The target was a domain of the bovine cation-independent mannose-6-phosphate receptor (UniProt P08169): LLCGVSDGKQRFDLSALARHSELEQNWEAVDGSQREAEKKHFFINICHRVLQTGQARGCPEDAAVCAVDKNGSKNLGRFISSPTREKGNIQLSYSDGDECGGGQKIITNITLMCKPGDLESAPVLTTSRADGCFYEFEWRTAAACVL

The starting antibody Fv had heavy (H:) and light (L:) chains, each numbered sequentially: VH: QVQLVQSGAEVKKPGASVKVSCKAFGYTFTDYYLHWVRQAPGQGLEWVGWINPNSGGTNYAQKFKGRVTMTRDTSISTAYMELSRLRSDDTAVYYCARDEGYSYGFFDYWGQGTMVTVSS VL: DIQMTQSPSSVSASVGDRVTIACRASRSISSYLNWYQQRPGKAPQLLIYAASSLQSGVPSRFSGSGSGTDFTLTINSLQPEDFATYYCQQSYRIPYTFGGGTKLEIK

A model of the two together, with the target as the first chain:
Amino acid sequence: LLCGVSDGKQRFDLSALARHSELEQNWEAVDGSQREAEKKHFFINICHRVLQTGQARGCPEDAAVCAVDKNGSKNLGRFISSPTREKGNIQLSYSDGDECGGGQKIITNITLMCKPGDLESAPVLTTSRADGCFYEFEWRTAAACVL
Amino acid sequence: QVQLVQSGAEVKKPGASVKVSCKAFGYTFTDYYLHWVRQAPGQGLEWVGWINPNSGGTNYAQKFKGRVTMTRDTSISTAYMELSRLRSDDTAVYYCARDEGYSYGFFDYWGQGTMVTVSS
Amino acid sequence: DIQMTQSPSSVSASVGDRVTIACRASRSISSYLNWYQQRPGKAPQLLIYAASSLQSGVPSRFSGSGSGTDFTLTINSLQPEDFATYYCQQSYRIPYTFGGGTKLEIK
């Protein structure tokens, strides 16, 4: 598996966003549209499983995105596919998460968009499908810019 | 109805350890994270860490790692915070506080506080 | 760590006055900002969560606003029981951090 993508002329590398050590922190997002008691807290890593530390300690071992709420934690997808180019952006698709009904497993897509000079941004939840089977995040970051 | 009741005040010498308890009433103990927050006399609030009572998992603020241990006994709905190698600047009121959400980080109910005094 | 800066550190006011207290985060915390009241000798009590949501049982004279980095607590028509210390606290990312506090005193 690669943590980047090349189309033969342009090269992209997301490895600066990967968190490998318990001394680092997962990337985080919160669903701010819900009441506090119903909020989901998302722990996200790039090209790597989430670090099982802090509020993410209960996350499944192989999750690359993990949702935590009052009922526990869920695997929202694993890093089992390399990033791809999508309409000028970079997409990471994390699949094979926890079961969510009808024999389906949760999938999470992260769309990374180049924003020169910005390395302090965070992913933002843009879609949470009502059946609980699909999540989308957008992330504007310098790490998504061409090398 | 929801209530957190802490153990009584402690006076300790430098180098000793202290263990403060926090007993929960009026809710399902394992459904809510418990946090510990301290306040030195005349000072502001400082987060020490949390425990997930369901799993026993913990997270500590960096300045306390290596000196603090948080545990719980689910059979009696009680959380504990132990702080070792005490220094005079550990003198503070120590609060336990319930996280209303699972990990949302706002504290809707607080214990009454436990004064820990460290003096020679 | 996310630093929370409160201002002013103290304010003197009279019953019936309107008071505003500011809180600034060192980076964006979206709307994950909470406010607490602490009366002398007592534990803190939650007033406002998620920047602007009033906790159950808190009088409507308290309000909060802001998002991103800049937040305000407003107390309209101060009452005698409102003379206390107020703290903001971010709940966006661990370690959770508090502002330095604002002591509200009788003028």

All structures and effects on binding were computed, and none was tested by experiment.

## Variant 1

L:R27Q and L:Y32W removed a charge and enlarged an aromatic ring in CDR-L1. Neither original residue had assignable contacts, because the starting design lacked a reliable binding mode. Predicted binding remained just as poor, and the mutations were dropped.

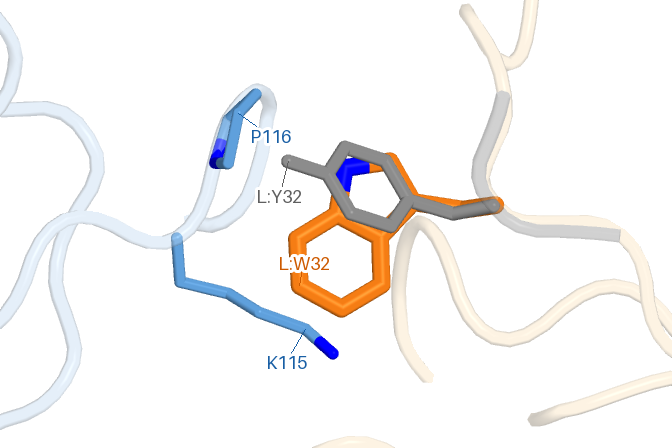
L:Y32W near target K115 and P116, with the old side chain superimposed in gray, the new one in orange and target residues in blue. Only one of the repeated predictions is pictured each time, with dashes for its possible hydrogen bonds; the text counts only contacts that most of the models share.

## Variant 2

L:R27Q was paired with L:Y96W in CDR-L3, again with no known contacts to start from. The pair was predicted to be neutral. The antibody still could not be placed with confidence, so the starting design stood.

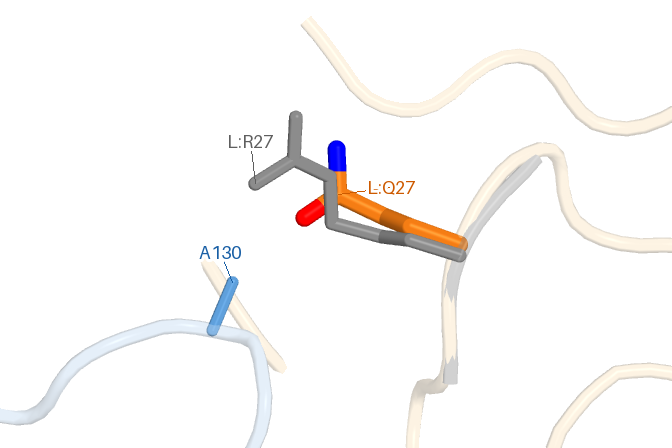
L:R27Q near target A130.

## Variant 3

H:E100D and H:G101F, in CDR-H3 of the still unplaced antibody, accompanied L:R27Q. Predicted affinity rose sharply, making this the best design so far.

A defined complex emerged. H:F101 lay against target G58 and G72, and its backbone hydrogen-bonded to target R57. L:Q27 hydrogen-bonded to target E22, while H:D100 made no lasting contact. Glycines leave the backbone accessible to a flat ring, so the phenylalanine plausibly provided an anchor, although the three mutations were not separated.

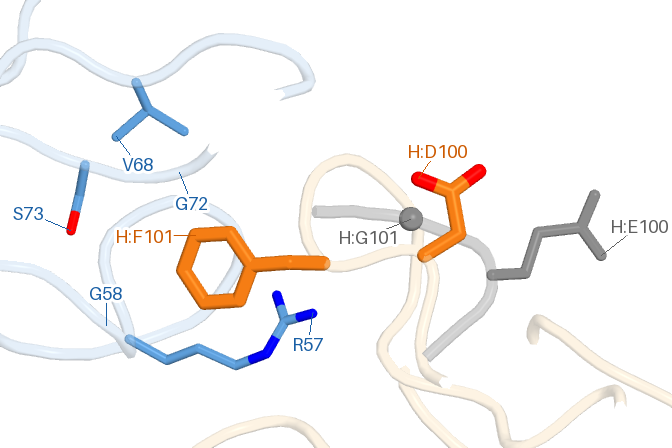
H:G101F and H:E100D with target R57, G58, V68, G72 and S73.

## Variant 4

H:G57R in CDR-H2 was combined with the reversions H:D100E and H:F101G. Of the replaced residues, only H:F101 had engaged the target, at R57, G58 and G72. The set was predicted to be strongly deleterious and was discarded. The binding mode became uncertain again, possibly for want of the ring.

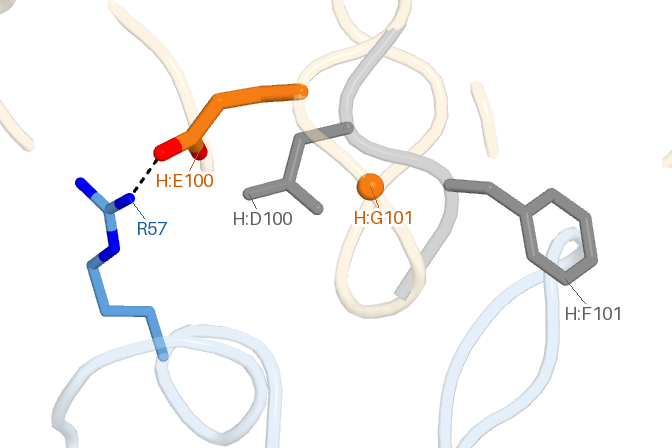
H:F101G and H:D100E near target R57.

## Variant 5

H:S103D joined H:D100E and H:F101G. The backbones of both H:S103 and H:F101 had hydrogen-bonded to target R57. Predicted affinity fell steeply, and no dependable complex remained. An added acid near that arginine evidently could not offset the reversions.

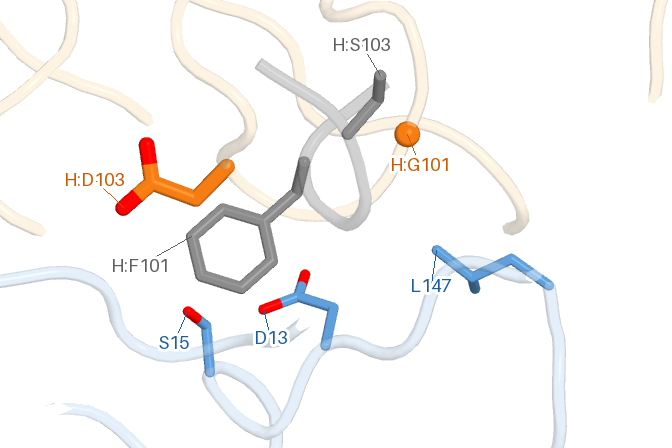
H:F101G and H:S103D with target D13, S15 and L147.

## Variant 6

H:D31E, H:Y102D and L:Y96D lengthened one acid and introduced two more. H:D31 had grazed target K70, and L:Y96 had hydrogen-bonded to target R57. H:Y102 had rested on target V68, D69 and K70, with its backbone bonded to target Q55. Predicted affinity hardly changed, and variant 3 remained the best design so far.

H:D102 kept the backbone bond but lost the packing, while H:E31 and L:D96 formed salt bridges with target K70 and R57, respectively. These and a few new contacts elsewhere may have balanced the loss.

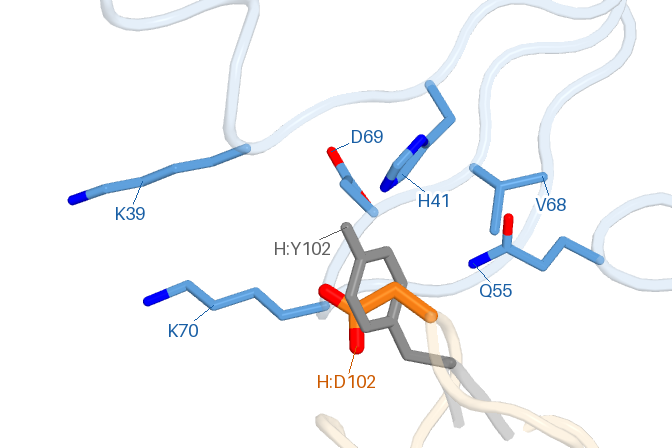
H:Y102D with target K39, H41, Q55, V68, D69 and K70.

## Variant 7

H:N59Y was tried with H:D100E and H:F101G. H:N59 and H:D100 had no stable target partners, whereas H:F101 had covered target G58 and G72. A large drop in predicted affinity followed, and the variant was set aside. Its placement was unreliable, suggesting that a new ring in CDR-H2 could not substitute for the one in CDR-H3.

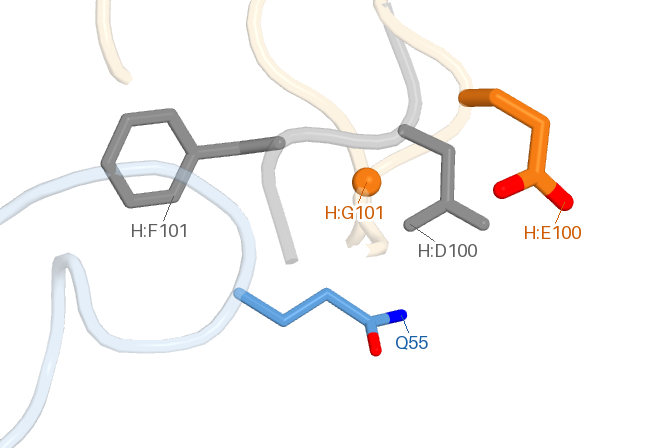
H:F101G and H:D100E near target Q55.

## Variant 8

H:G57R, H:S103D and L:S30R added three charged side chains. Among the old residues only H:S103 had a steady contact, its backbone bond to target R57. The combination was predicted to be strongly beneficial and became the best design so far.

H:R57 hydrogen-bonded to the backbone of target G58 and to both the backbone and side chain of target S73. H:D103 preserved the serine's bond, L:R30 brushed target Q25, and H:F101 now also leaned on target R57. The long reach and multiple hydrogen-bond donors of H:R57 offered the likeliest explanation, though its effect was not isolated.

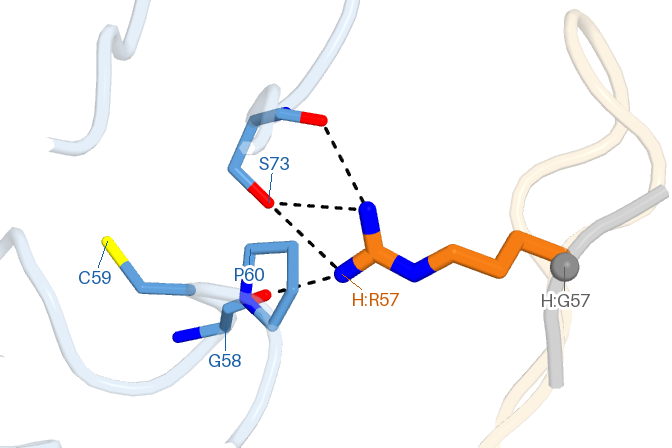
H:G57R with target G58, C59, P60 and S73.

## Variant 9

H:D100E and H:F101G were next made on their own. H:D100 had lacked a target partner, while H:F101 had packed against target R57 and G58 and bonded to the former. Predicted affinity fell, so neither mutation was kept.

This time a defined complex survived, perhaps supported by the mutations of variant 8. H:G101 only skimmed target R57, H:E100 found no partner, and H:Y102 lost a hydrogen bond to target H41. The contacts pointed to the missing ring as the more probable cause.

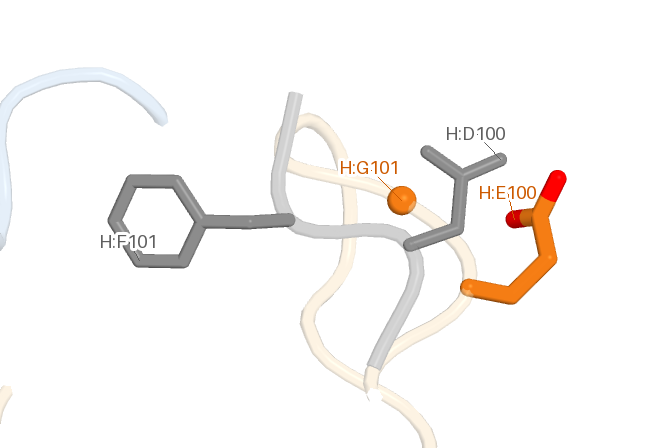
H:F101G and H:D100E, with the old binder superimposed on the new.

## Variant 10

H:F101W, L:S28Y and L:Y92W each added aromatic bulk. H:F101 had contacted target R57 and G58, L:Y92 had lain on target T53 and G54, and L:S28 had no persistent contact. Predicted affinity rose slightly, and all three mutations were carried forward.

H:W101 retained the backbone bond to target R57 but packed against target V68 and G72. L:W92 reproduced the tyrosine's packing and its backbone bond to target G54, while L:Y28 lightly touched target E22 and L23. The larger ring of H:W101 may have suited the nonpolar valine, but the small gain belonged to the set.

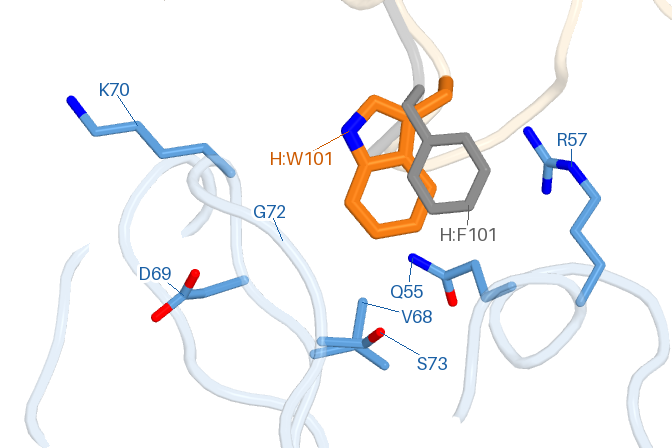
H:F101W among target residues including R57, V68 and G72.

## Variant 11

The single mutation H:W101N put a small polar amide in place of the ring that had covered target V68 and G72. It was predicted to be deleterious, and the tryptophan stayed.

H:N101 hydrogen-bonded to the backbone of target K70 but gave up the packing and the bond to target R57. Its neighbor H:Y102 also lost contact with target H41, V68 and D69. As with glycine, the result suggested that a ring here both covered the target and helped position the loop.

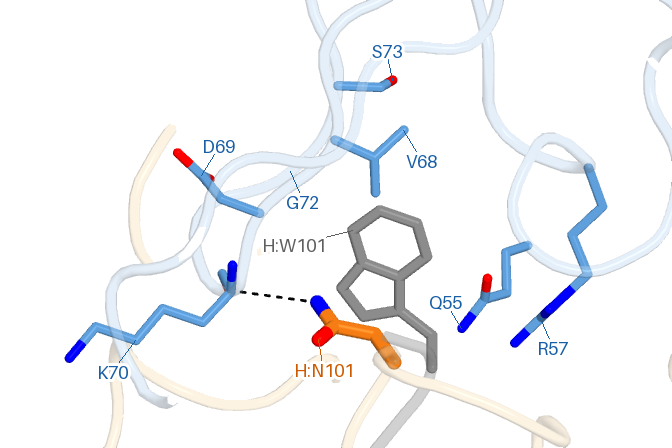
H:W101N among target residues including R57, V68, K70 and G72.

## Variant 12

H:D103S restored serine where the aspartate's backbone had bonded to target R57. Predicted affinity was essentially unchanged, and the mutation was not adopted. H:S103 made only glancing contact with target Q55 and R57, while H:D31 gained a salt bridge to target K70. The charge of H:D103 thus appeared dispensable, consistent with a contact made through the main chain.

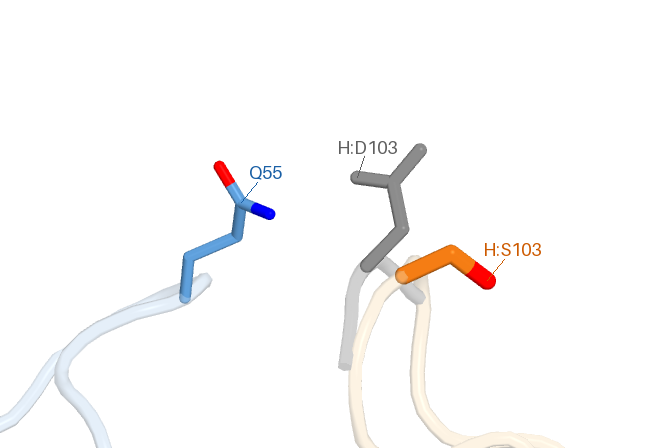
H:D103S beside target Q55.

## Variant 13

L:R24Q, L:W92Y and L:R93K altered the light chain. L:R24 had no steady partner, L:W92 had rested on target T53 and G54, and L:R93 had grazed target Q52, T53 and R57. Together they were predicted to be neutral and were not retained.

L:Y92 kept the tryptophan's contacts and added a hydrogen bond to the backbone of target E22. L:K93 formed a salt bridge with that glutamate, as L:Q27 lost its packing there. Either ring seemed adequate against target T53 and G54.

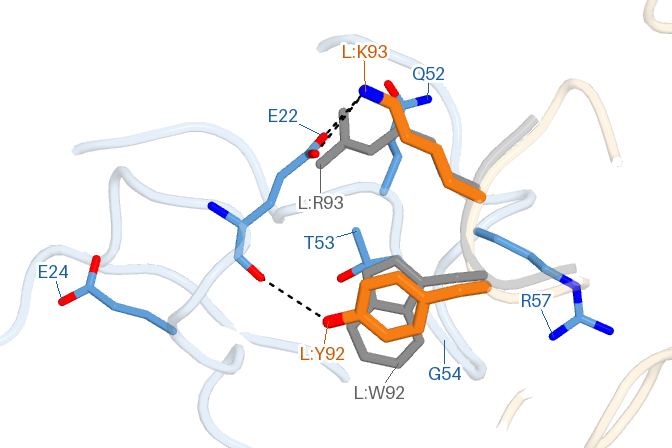
L:W92Y and L:R93K with target E22, E24, Q52, T53, G54 and R57.

## Variant 14

H:N59R and the framework mutation H:K65Q accompanied H:D103S. Only H:D103 had held a target contact, through its backbone to target R57. Predicted affinity stayed about level, leaving the best design so far in place. H:R59 hydrogen-bonded to the backbone of target C59, H:S103 maintained the bond to target R57, and H:Q65 remained uninvolved. Losses elsewhere, including the bond from H:Y102 to target H41, may have canceled any gain.

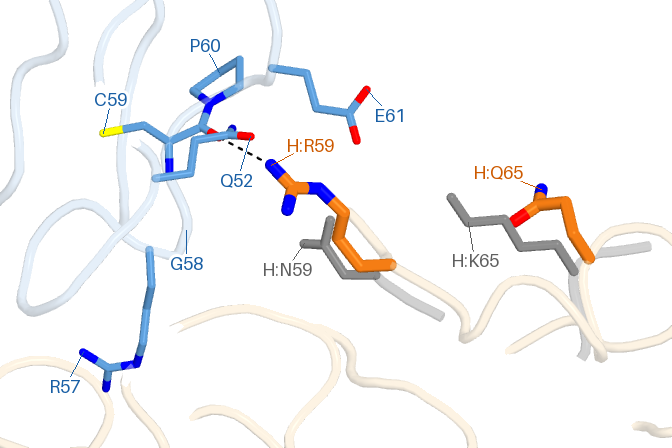
H:N59R and H:K65Q with target Q52 and R57 through E61.

## Variant 15

H:K65Q and L:R93K replaced a lysine without target contacts and an arginine that had skimmed target Q52, T53 and R57. No appreciable change in affinity was predicted, and neither was kept. L:K93 again paired with target E22 while L:Q27 lost its packing there, so the glutamate may simply have traded partners.

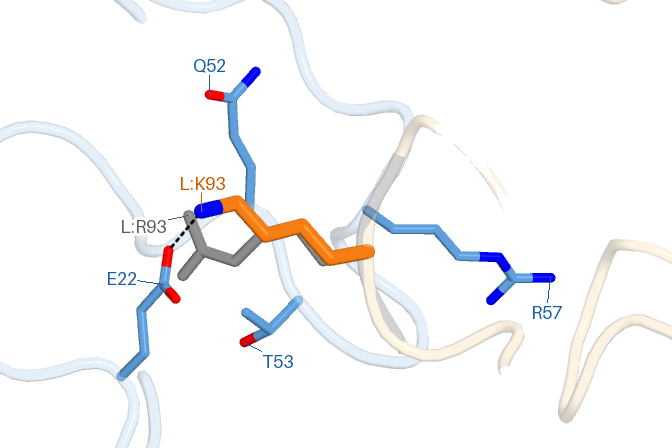
L:R93K with target E22, Q52, T53 and R57.

## The resulting design

Variant 10 was the best overall, carrying H:G57R, H:E100D, H:G101W, H:S103D, L:R27Q, L:S28Y, L:S30R and L:Y92W: VH: QVQLVQSGAEVKKPGASVKVSCKAFGYTFTDYYLHWVRQAPGQGLEWVGWINPNSGRTNYAQKFKGRVTMTRDTSISTAYMELSRLRSDDTAVYYCARDDWYDYGFFDYWGQGTMVTVSS VL: DIQMTQSPSSVSASVGDRVTIACRASQYIRSYLNWYQQRPGKAPQLLIYAASSLQSGVPSRFSGSGSGTDFTLTINSLQPEDFATYYCQQSWRIPYTFGGGTKLEIK

Its predicted affinity was far above that of the starting design, although the interface was modeled with only moderate confidence.

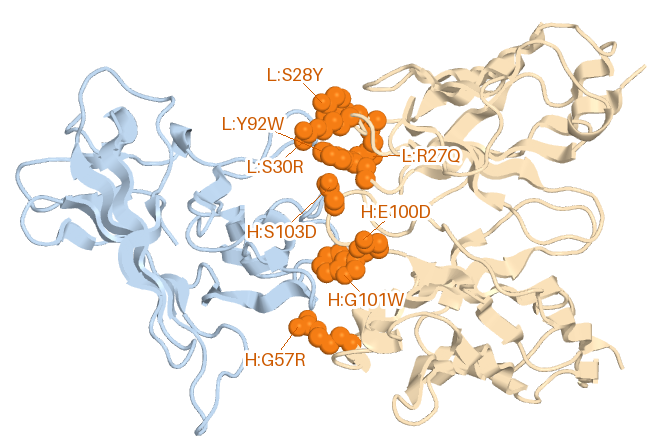
The final complex, with the target in pale blue, the binder in pale orange and side chains that differ from the start as orange spheres.

Above all, the predictions favored an aromatic residue at H:101, covering the patch around target G58, V68 and G72. Beside it, H:Y102 packed against target V68, D69 and K70, though aspartate was tolerated alongside new salt bridges. Target R57 was a hub for hydrogen bonds from L:Y96 and the backbones of H:W101, H:D103 and L:S91. The favored designs also had tyrosine or tryptophan at L:92, against target T53 and G54, and arginine at H:57, which in the final model formed a salt bridge with target D98.

Either serine or aspartate served at H:103, and variants with extra salt bridges to target E22 or K70 brought no net predicted gain. The changes to avoid were those that removed the ring at H:101, whether by asparagine alone or by glycine together with H:D100E.